# Minibinder variants against a bacterial MXAN-0049 immunity domain protein

The binder covered a surface of loops and helix on the target, a bacterial Immunity MXAN-0049 protein domain-containing protein. The loops presented several aromatic side chains, and the helix presented leucine and methionine beside charged residues.

Target sequence: MNIYKIEQDFDNYKFFVFKKDDELHKNRLNFKGQSLANEWKGFSLELFNDKRKKKDKRSEDFDASCYFSGCLIVNKRVSSLFAKKLSGQIEILPVNVNENTSDYYFINVLNTVNALNTEFKSNEEILKMMRDNNSDFNQKNIGSYIIFRDNIFYNNYYCTNEFIDFIQQNAITGLKFTCAGIAK

Starting minibinder, 90 residues: MKFDVLVQYRVAYKDPDIRHLSKQYFADEVEAKDEDDAVRKALVEVFGSEDLAKKQVKEIPNGGFGEPIKVNEDKIVLIVKINVEIIEED

Computed backbone of the complex, before any changes:
Amino acid sequence: MNIYKIEQDFDNYKFFVFKKDDELHKNRLNFKGQSLANEWKGFSLELFNDKRKKKDKRSEDFDASCYFSGCLIVNKRVSSLFAKKLSGQIEILPVNVNENTSDYYFINVLNTVNALNTEFKSNEEILKMMRDNNSDFNQKNIGSYIIFRDNIFYNNYYCTNEFIDFIQQNAITGLKFTCAGIAK
Amino acid sequence: MKFDVLVQYRVAYKDPDIRHLSKQYFADEVEAKDEDDAVRKALVEVFGSEDLAKKQVKEIPNGGFGEPIKVNEDKIVLIVKINVEIIEED
Repeated sequence: MNIYKIEQDFDNYKFFVFKKDDELHKNRLNFKGQSLANEWKGFSLELFNDKRKKKDKRSEDFDASCYFSGCLIVNKRVSSLFAKKLSGQIEILPVNVNENTSDYYFINVLNTVNALNTEFKSNEEILKMMRDNNSDFNQKNIGSYIIFRDNIFYNNYYCTNEFIDFIQQNAITGLKFTCAGIAK
Repeated sequence: MKFDVLVQYRVAYKDPDIRHLSKQYFADEVEAKDEDDAVRKALVEVFGSEDLAKKQVKEIPNGGFGEPIKVNEDKIVLIVKINVEIIEED
């Protein structure tokens, strides 16, 4: 079974970045799949680099943004689709864009598994396999999850072809999928 | 010129209790003369070494990543992905 990284489509779409004064700046992007809902304060986000709009021809009309690994932001429509498809695998948490907390949502993937096979591999070997997009994944540990984190690379959102099909069937824009390796 | 630089990297330690850490470093509004200079400045913060940063900026294309680098006897760093975006031209 092929495993993919969920990434930003840098070629076709603009994306959100943290606002400079966001208090979570220092601690952002270190979530390991723990629930964040109880004391969630949200991120303050803005569209990247308005100062160069006339030179940057990428579309602002995206459904999803994930410039930062593990920081998947989706619009309200996509959040509703994710709530139905990914029930029990994710949290959906509001974020602040243009002083509004009802238009965009952070998708926190809760499924953290031992997805990588690390037995008899050195740290350097594991890192090189990841660099080369030929990581060795454990299909038994992934099970039926279609989106998940790994305990080693917990900032990466990994997915299956089923997740990609769901994105395509719903015409969700802003994401790119890069083969990360094979699950056996 | 001003740049935003995102560096996604991994730290591996010999200590089995802290062996693997996935990290990201985001440097916003970096003053630099070009993209390579902006990336170099961000890599100094990641490696803690000007010499390593200078070497690695030559080896890492934008959107790519480098080789595992032994920073000291106990610590290996791999640059997983670099993204650099110009945000203000001179």

All structures and outcomes were computed, and no affinity was measured. Each variant carried mutations in the binder and was compared with the current lead, initially the starting design.

## Ile87Glu

There was reason to expect that isoleucine 87 to glutamate would weaken binding. Ile87 had rested against target Phe48, and the variant could not be placed reliably. A carboxylate probably suited that aromatic ring poorly.

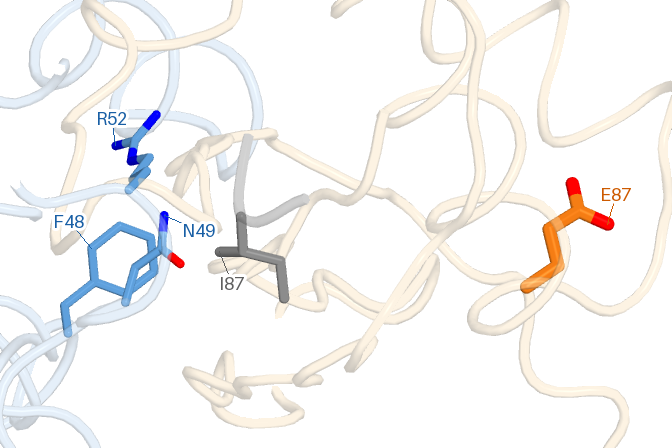
Ile87Glu is laid onto the earlier pose near target Phe48, with the old side chain gray, the new one orange and target residues blue. These views use one predicted model apiece and draw its polar contacts as dashes; only those that persist from model to model count as bonds in the text.

## Phe26Val, Leu78Ile and Ile86Val

Upon mutation of phenylalanine 26 to valine, leucine 78 to isoleucine and isoleucine 86 to valine, the complex was predicted to form less readily. Phe26 had contacted target Tyr67 and Phe68, while Leu78 met target Leu127 and Ile86 met target Arg52. No dependable pose remained. Shorter or differently branched side chains may have loosened the fit, but their effects were not separated.

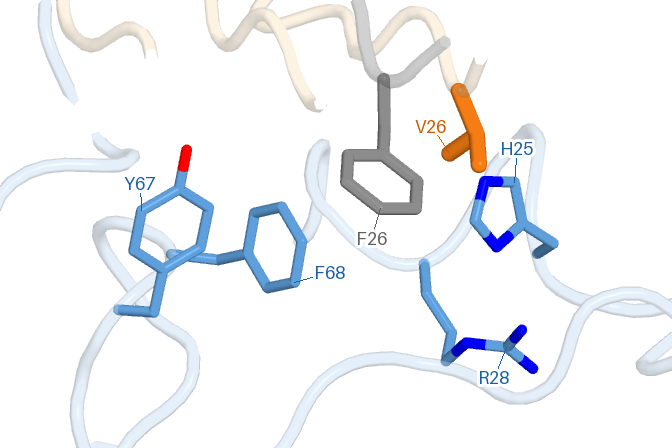
Phe26Val is shown beside target Tyr67 and Phe68.

## Leu21Ile

Leucine 21 to isoleucine seemed unfavorable to predicted binding. Leu21 had only grazed target Tyr154, which did not explain why the variant lacked a well-defined pose.

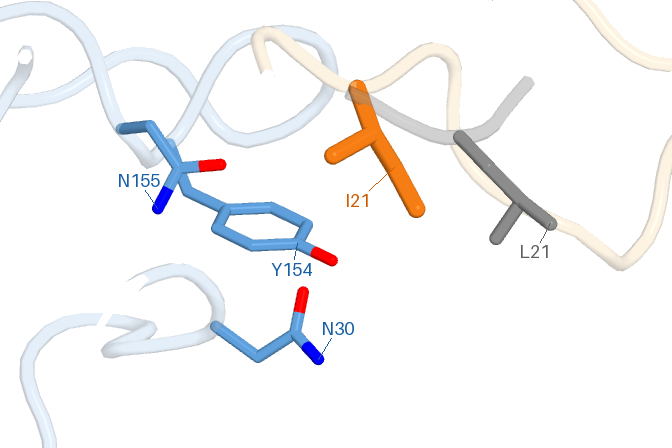
Leu21Ile is shown near target Tyr154 and Asn155.

## Leu6Phe

With leucine 6 mutated to phenylalanine, modelled binding was diminished. Leu6, in the first strand, had sat against target Tyr67 and Phe68, and the variant's placement was uncertain. The rigid ring may have fitted poorly in this particular background.

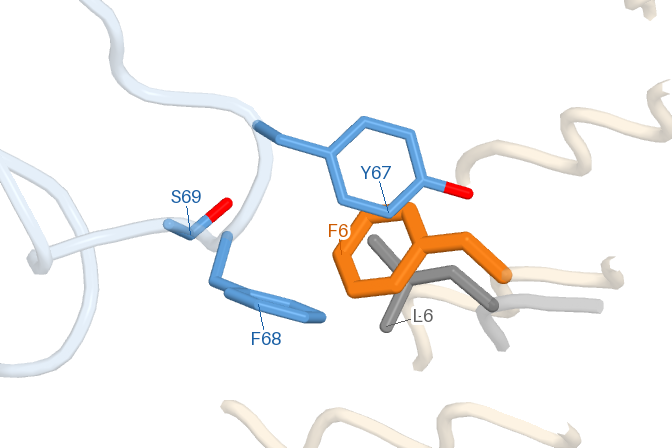
Leu6Phe is shown with target Tyr67, Phe68 and Ser69.

## Glu29Lys, Gly66Gln and Glu89Asp

Weaker binding was expected from glutamate 29 to lysine, glycine 66 to glutamine and glutamate 89 to aspartate. Among these loop residues, Glu29 had formed a salt bridge with target Lys20, Gly66 had brushed target Arg131, and Glu89 had lacked a stable partner. No reliable complex emerged. Charge reversal opposite the target lysine was one possible cause.

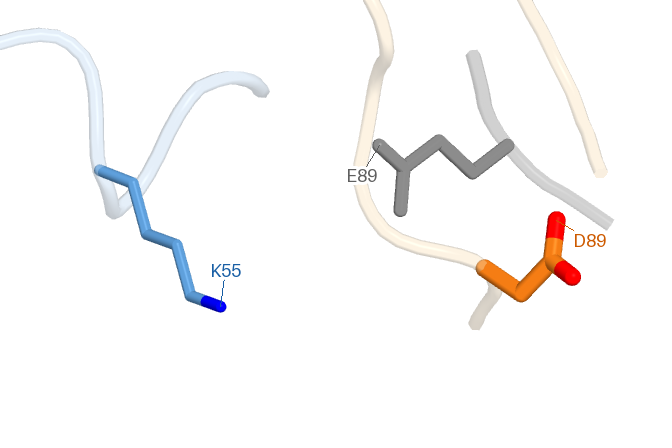
Glu89Asp is shown near target Lys55.

## Lys81Arg

After mutation of lysine 81 to arginine, the complex was predicted to form about as readily. Lys81 had barely reached target Glu7 and Phe10, whereas arginine lay against the latter. Losses elsewhere, including binder Asn83's hydrogen bond to target Tyr67, may have offset this gain. The mutation was not kept.

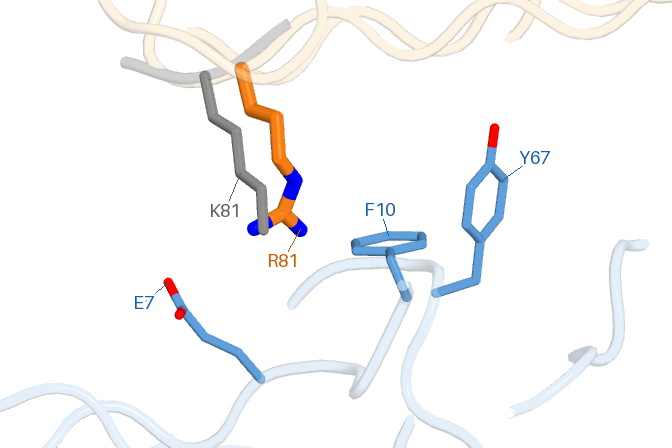
Lys81Arg is shown with target Glu7, Phe10 and Tyr67.

## Tyr13Gly, Val80Thr and Glu85Leu

Tyrosine 13 to glycine, valine 80 to threonine and glutamate 85 to leucine together appeared unfavorable to computed binding. Tyr13 had skimmed target Asn123, and Val80 had contacted target Met130. Glu85 had lain against target Phe15 and Phe48 and formed a salt bridge with Arg58, which leucine could not supply. Without a trustworthy pose, the responsible mutation remained unclear.

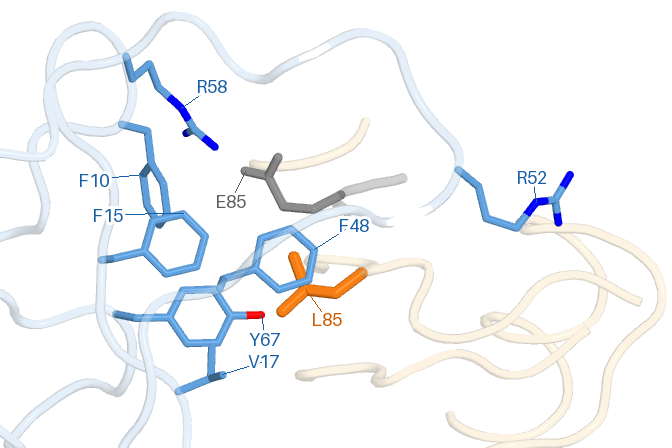
Glu85Leu is shown among target Phe15, Phe48 and Arg58.

## Arg10Tyr, Ile76Leu and Val80Asp

With arginine 10 mutated to tyrosine, isoleucine 76 to leucine and valine 80 to aspartate, predicted binding was greatly enhanced. This variant became the current lead.

Arg10 had contacted target Leu127 and Phe153, whereas tyrosine lay against target Met130 and Phe153 and hydrogen-bonded to Asn156. Ile76 had lacked a stable partner, but leucine reached Asn123, Glu124 and Leu127 on the target helix. Asp80 exchanged valine's contact with target Met130 for a salt bridge to target Lys5. Better nonpolar packing and charge matching may both have contributed, although no mutation was tested alone.

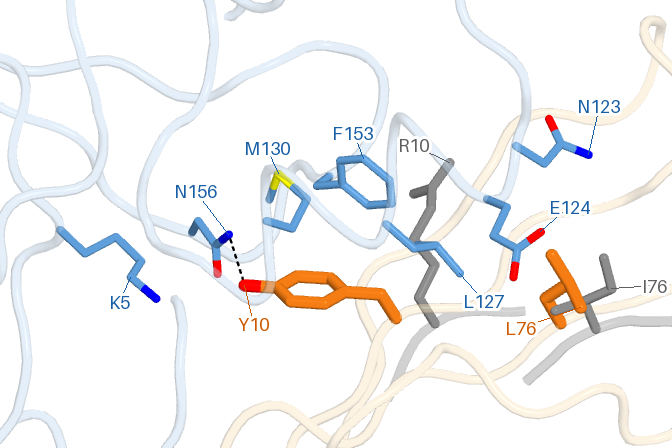
Arg10Tyr and Ile76Leu are shown with target Asn123, Leu127, Met130, Phe153 and Asn156.

## Ser22Met

Serine 22 to methionine was expected to make binding neither stronger nor weaker, and was not retained. In the second strand, serine's hydroxyl had bonded to the backbone of target Tyr154 and Asn155. Methionine instead packed against target Ser69 and Asn155, keeping the Phe153 contact and its own backbone bond to Asn155. Packing apparently compensated for the lost hydrogen bonds.

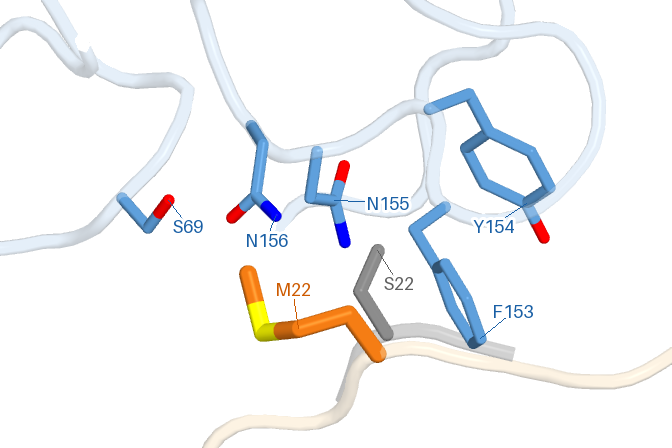
Ser22Met is shown with target Ser69, Phe153 and Asn155.

## Phe26Leu, Glu85Asp and Ile86Glu

Upon mutation of phenylalanine 26 to leucine, glutamate 85 to aspartate and isoleucine 86 to glutamate, the modelled complex formed about as readily, leaving the current lead unchanged. The pose shifted, and Leu26 met target Phe48 instead of Tyr67 and Phe68. Asp85 paired with target Lys53 instead of Arg58, while position 86 lost target Arg52. The new contacts seemed to balance the old.

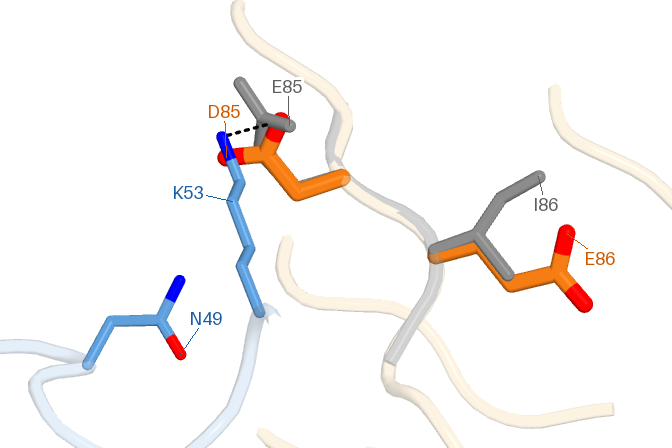
Glu85Asp and Ile86Glu are shown near target Asn49 and Lys53, with the old binder laid onto the new pose.

## Gln8Met, Lys23Glu and Glu85Pro

In the current lead, glutamine 8 to methionine, lysine 23 to glutamate and glutamate 85 to proline seemed unfavorable to predicted binding. Position 8 stayed in marginal contact, and position 23 lost a faint contact with target Asn155. Pro85 kept target Phe48 but lost Phe15 and the Arg58 salt bridge. Those losses, or proline's poor fit in a strand, may have contributed.

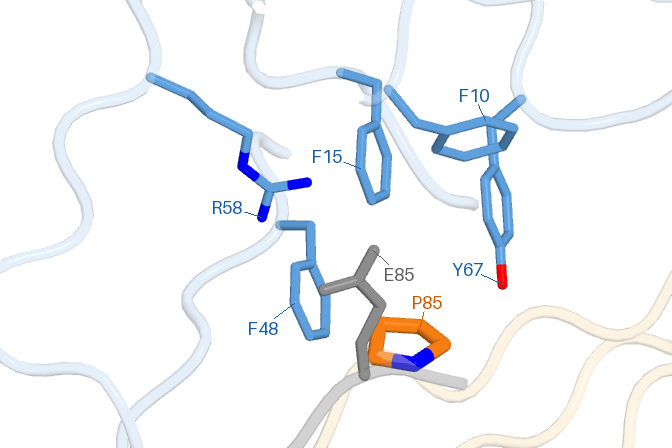
Glu85Pro is shown with target Phe15, Phe48 and Arg58.

## Phe65Ser

With phenylalanine 65 mutated to serine, computed binding was enhanced, and the variant became the current lead. In the preceding lead, this loop phenylalanine had no persistent target contact, and serine only brushed target Arg131. Removing an unused hydrophobic ring may have helped, but the contacts did not explain the gain.

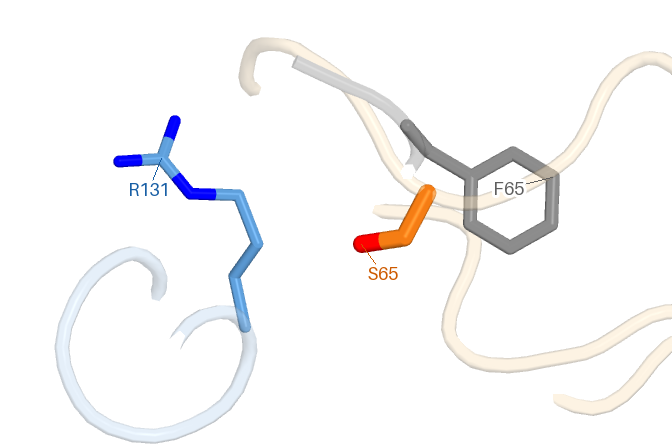
Phe65Ser is shown near target Arg131.

## Lys14Asp, Tyr25Trp and Phe26Leu

There was reason to expect similar binding after lysine 14 to aspartate, tyrosine 25 to tryptophan and phenylalanine 26 to leucine. Position 14 still grazed target Asn123, and position 25 remained unengaged. Leu26 preserved the packing against target Tyr67 and Phe68 and added a backbone hydrogen bond to target Arg28, suggesting that a ring was unnecessary here. The current lead stood.

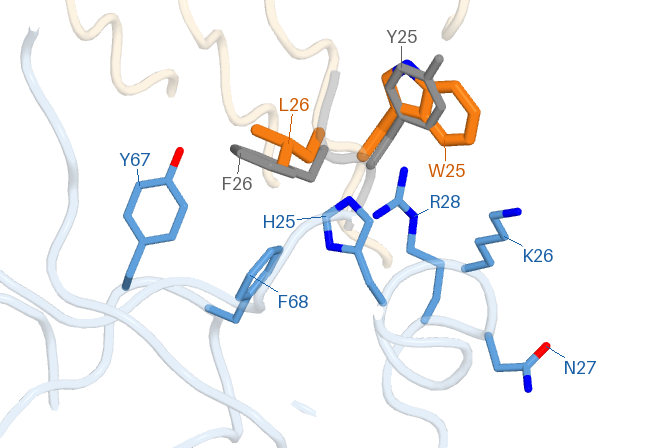
Phe26Leu and Tyr25Trp are shown near target Arg28, Tyr67 and Phe68.

## Leu6Tyr, His20Leu and Leu21Glu

Upon mutation of leucine 6 to tyrosine, histidine 20 to leucine and leucine 21 to glutamate, the complex was predicted to form about as readily. Tyr6 kept target Phe68 and traded Tyr67 for a hydrogen bond to the target's Ser69 backbone. Leu20 lost histidine's hydrogen bond to target Asn123 but nestled against Asn123, Ile126, Leu127 and Ile152. Position 21 lost target Tyr154. Gains and losses may have cancelled, and none of the mutations was carried forward.

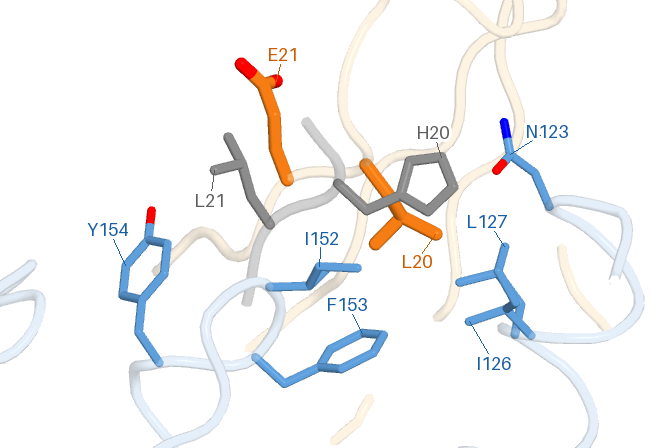
His20Leu and Leu21Glu are shown with target Asn123, Ile126, Ile152 and Tyr154.

## Gln8Thr, Tyr10Arg and Gln24Ile

Glutamine 8 to threonine, tyrosine 10 to arginine and glutamine 24 to isoleucine appeared strongly unfavorable to modelled binding. Arg10 retained packing but lost the hydrogen bond to target Asn156 and brought positive charge near target Lys5. Ile24 still contacted target Phe68 and Ser69 without glutamine's bond to the Ser69 backbone, and position 8 lost its marginal contacts. Repulsion and lost hydrogen bonds were plausible joint causes.

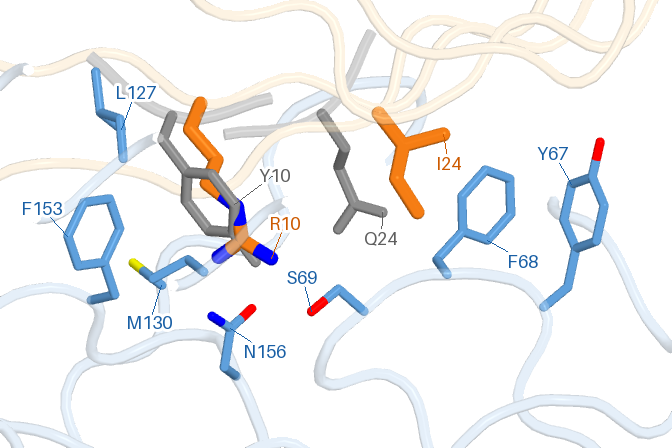
Tyr10Arg and Gln24Ile are shown with target Phe68, Ser69, Phe153 and Asn156.

## His20Asp

With histidine 20 mutated to aspartate, predicted binding was diminished. This loop histidine had hydrogen-bonded to target Asn123 and rested on Ile152 and Phe153. Aspartate instead contacted and bonded to target Tyr154, and binder Leu76 lost target Asn123. A short, charged side chain probably suited this largely nonpolar site less well than histidine or leucine.

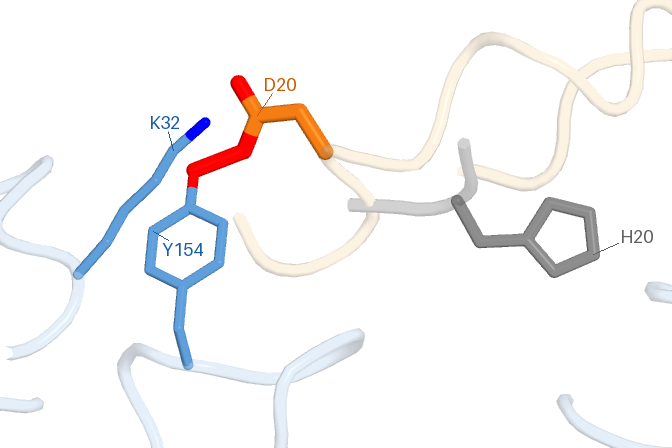
His20Asp is shown near target Lys32 and Tyr154, with the old binder laid onto the new pose.

## Ala12Tyr, Arg19Tyr and Asn83Tyr

Much weaker binding was expected from alanine 12 to tyrosine, arginine 19 to tyrosine and asparagine 83 to tyrosine. Tyr12 gained a hydrogen bond to target Asn123 but lost Leu127. Position 19 exchanged faint contacts with target Asn151 and Ile152 for a backbone bond to Tyr154, while position 83 lost target Phe10 and Tyr67. The pose shifted, perhaps under the added bulk, and binder Tyr10, Tyr13 and His20 lost hydrogen bonds.

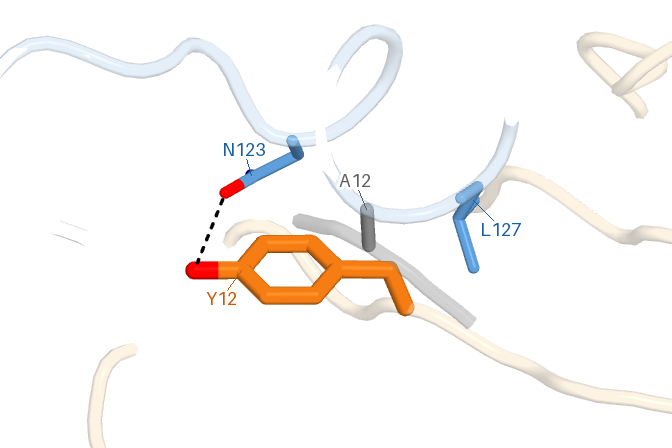
Ala12Tyr is shown beside target Asn123 and Leu127.

## Final design and interface preferences

The best design combined arginine 10 to tyrosine, phenylalanine 65 to serine, isoleucine 76 to leucine and valine 80 to aspartate. Its predicted binding was far better than that of the starting design, and its interface was modelled with confidence.

Final sequence: MKFDVLVQYYVAYKDPDIRHLSKQYFADEVEAKDEDDAVRKALVEVFGSEDLAKKQVKEIPNGGSGEPIKVNEDKLVLIDKINVEIIEED

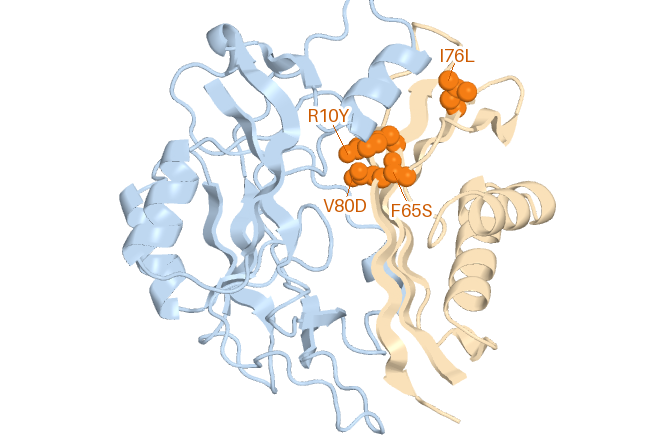
The final complex is shown with the target pale blue, the binder pale orange and the mutated side chains as orange spheres.

Around the target helix and Phe153, the predictions favored binder Tyr10 and Leu76, together with Asp80 opposite target Lys5. Nearby, they preferred serine to phenylalanine at binder position 65 and accepted histidine or leucine at 20 and serine or methionine at 22.

Along the target's aromatic loops, the favored design placed hydrophobic Leu6 and Phe26 against target Tyr67 and Phe68, with leucine also tolerated at 26, and Ile87 against target Phe48. Binder Gln24 and Asn83 supplied hydrogen bonds, while acidic side chains at 29 and 85 paired with target Lys20 and Arg58.

The predictions disfavored aspartate at binder position 20 and, in the starting background, glutamate at 87, isoleucine at 21 and phenylalanine at 6. Less certainly, because the mutations came in groups, they argued against arginine at 10, loss of the acid at 29 or 85, and bulky rings at 12, 19 and 83.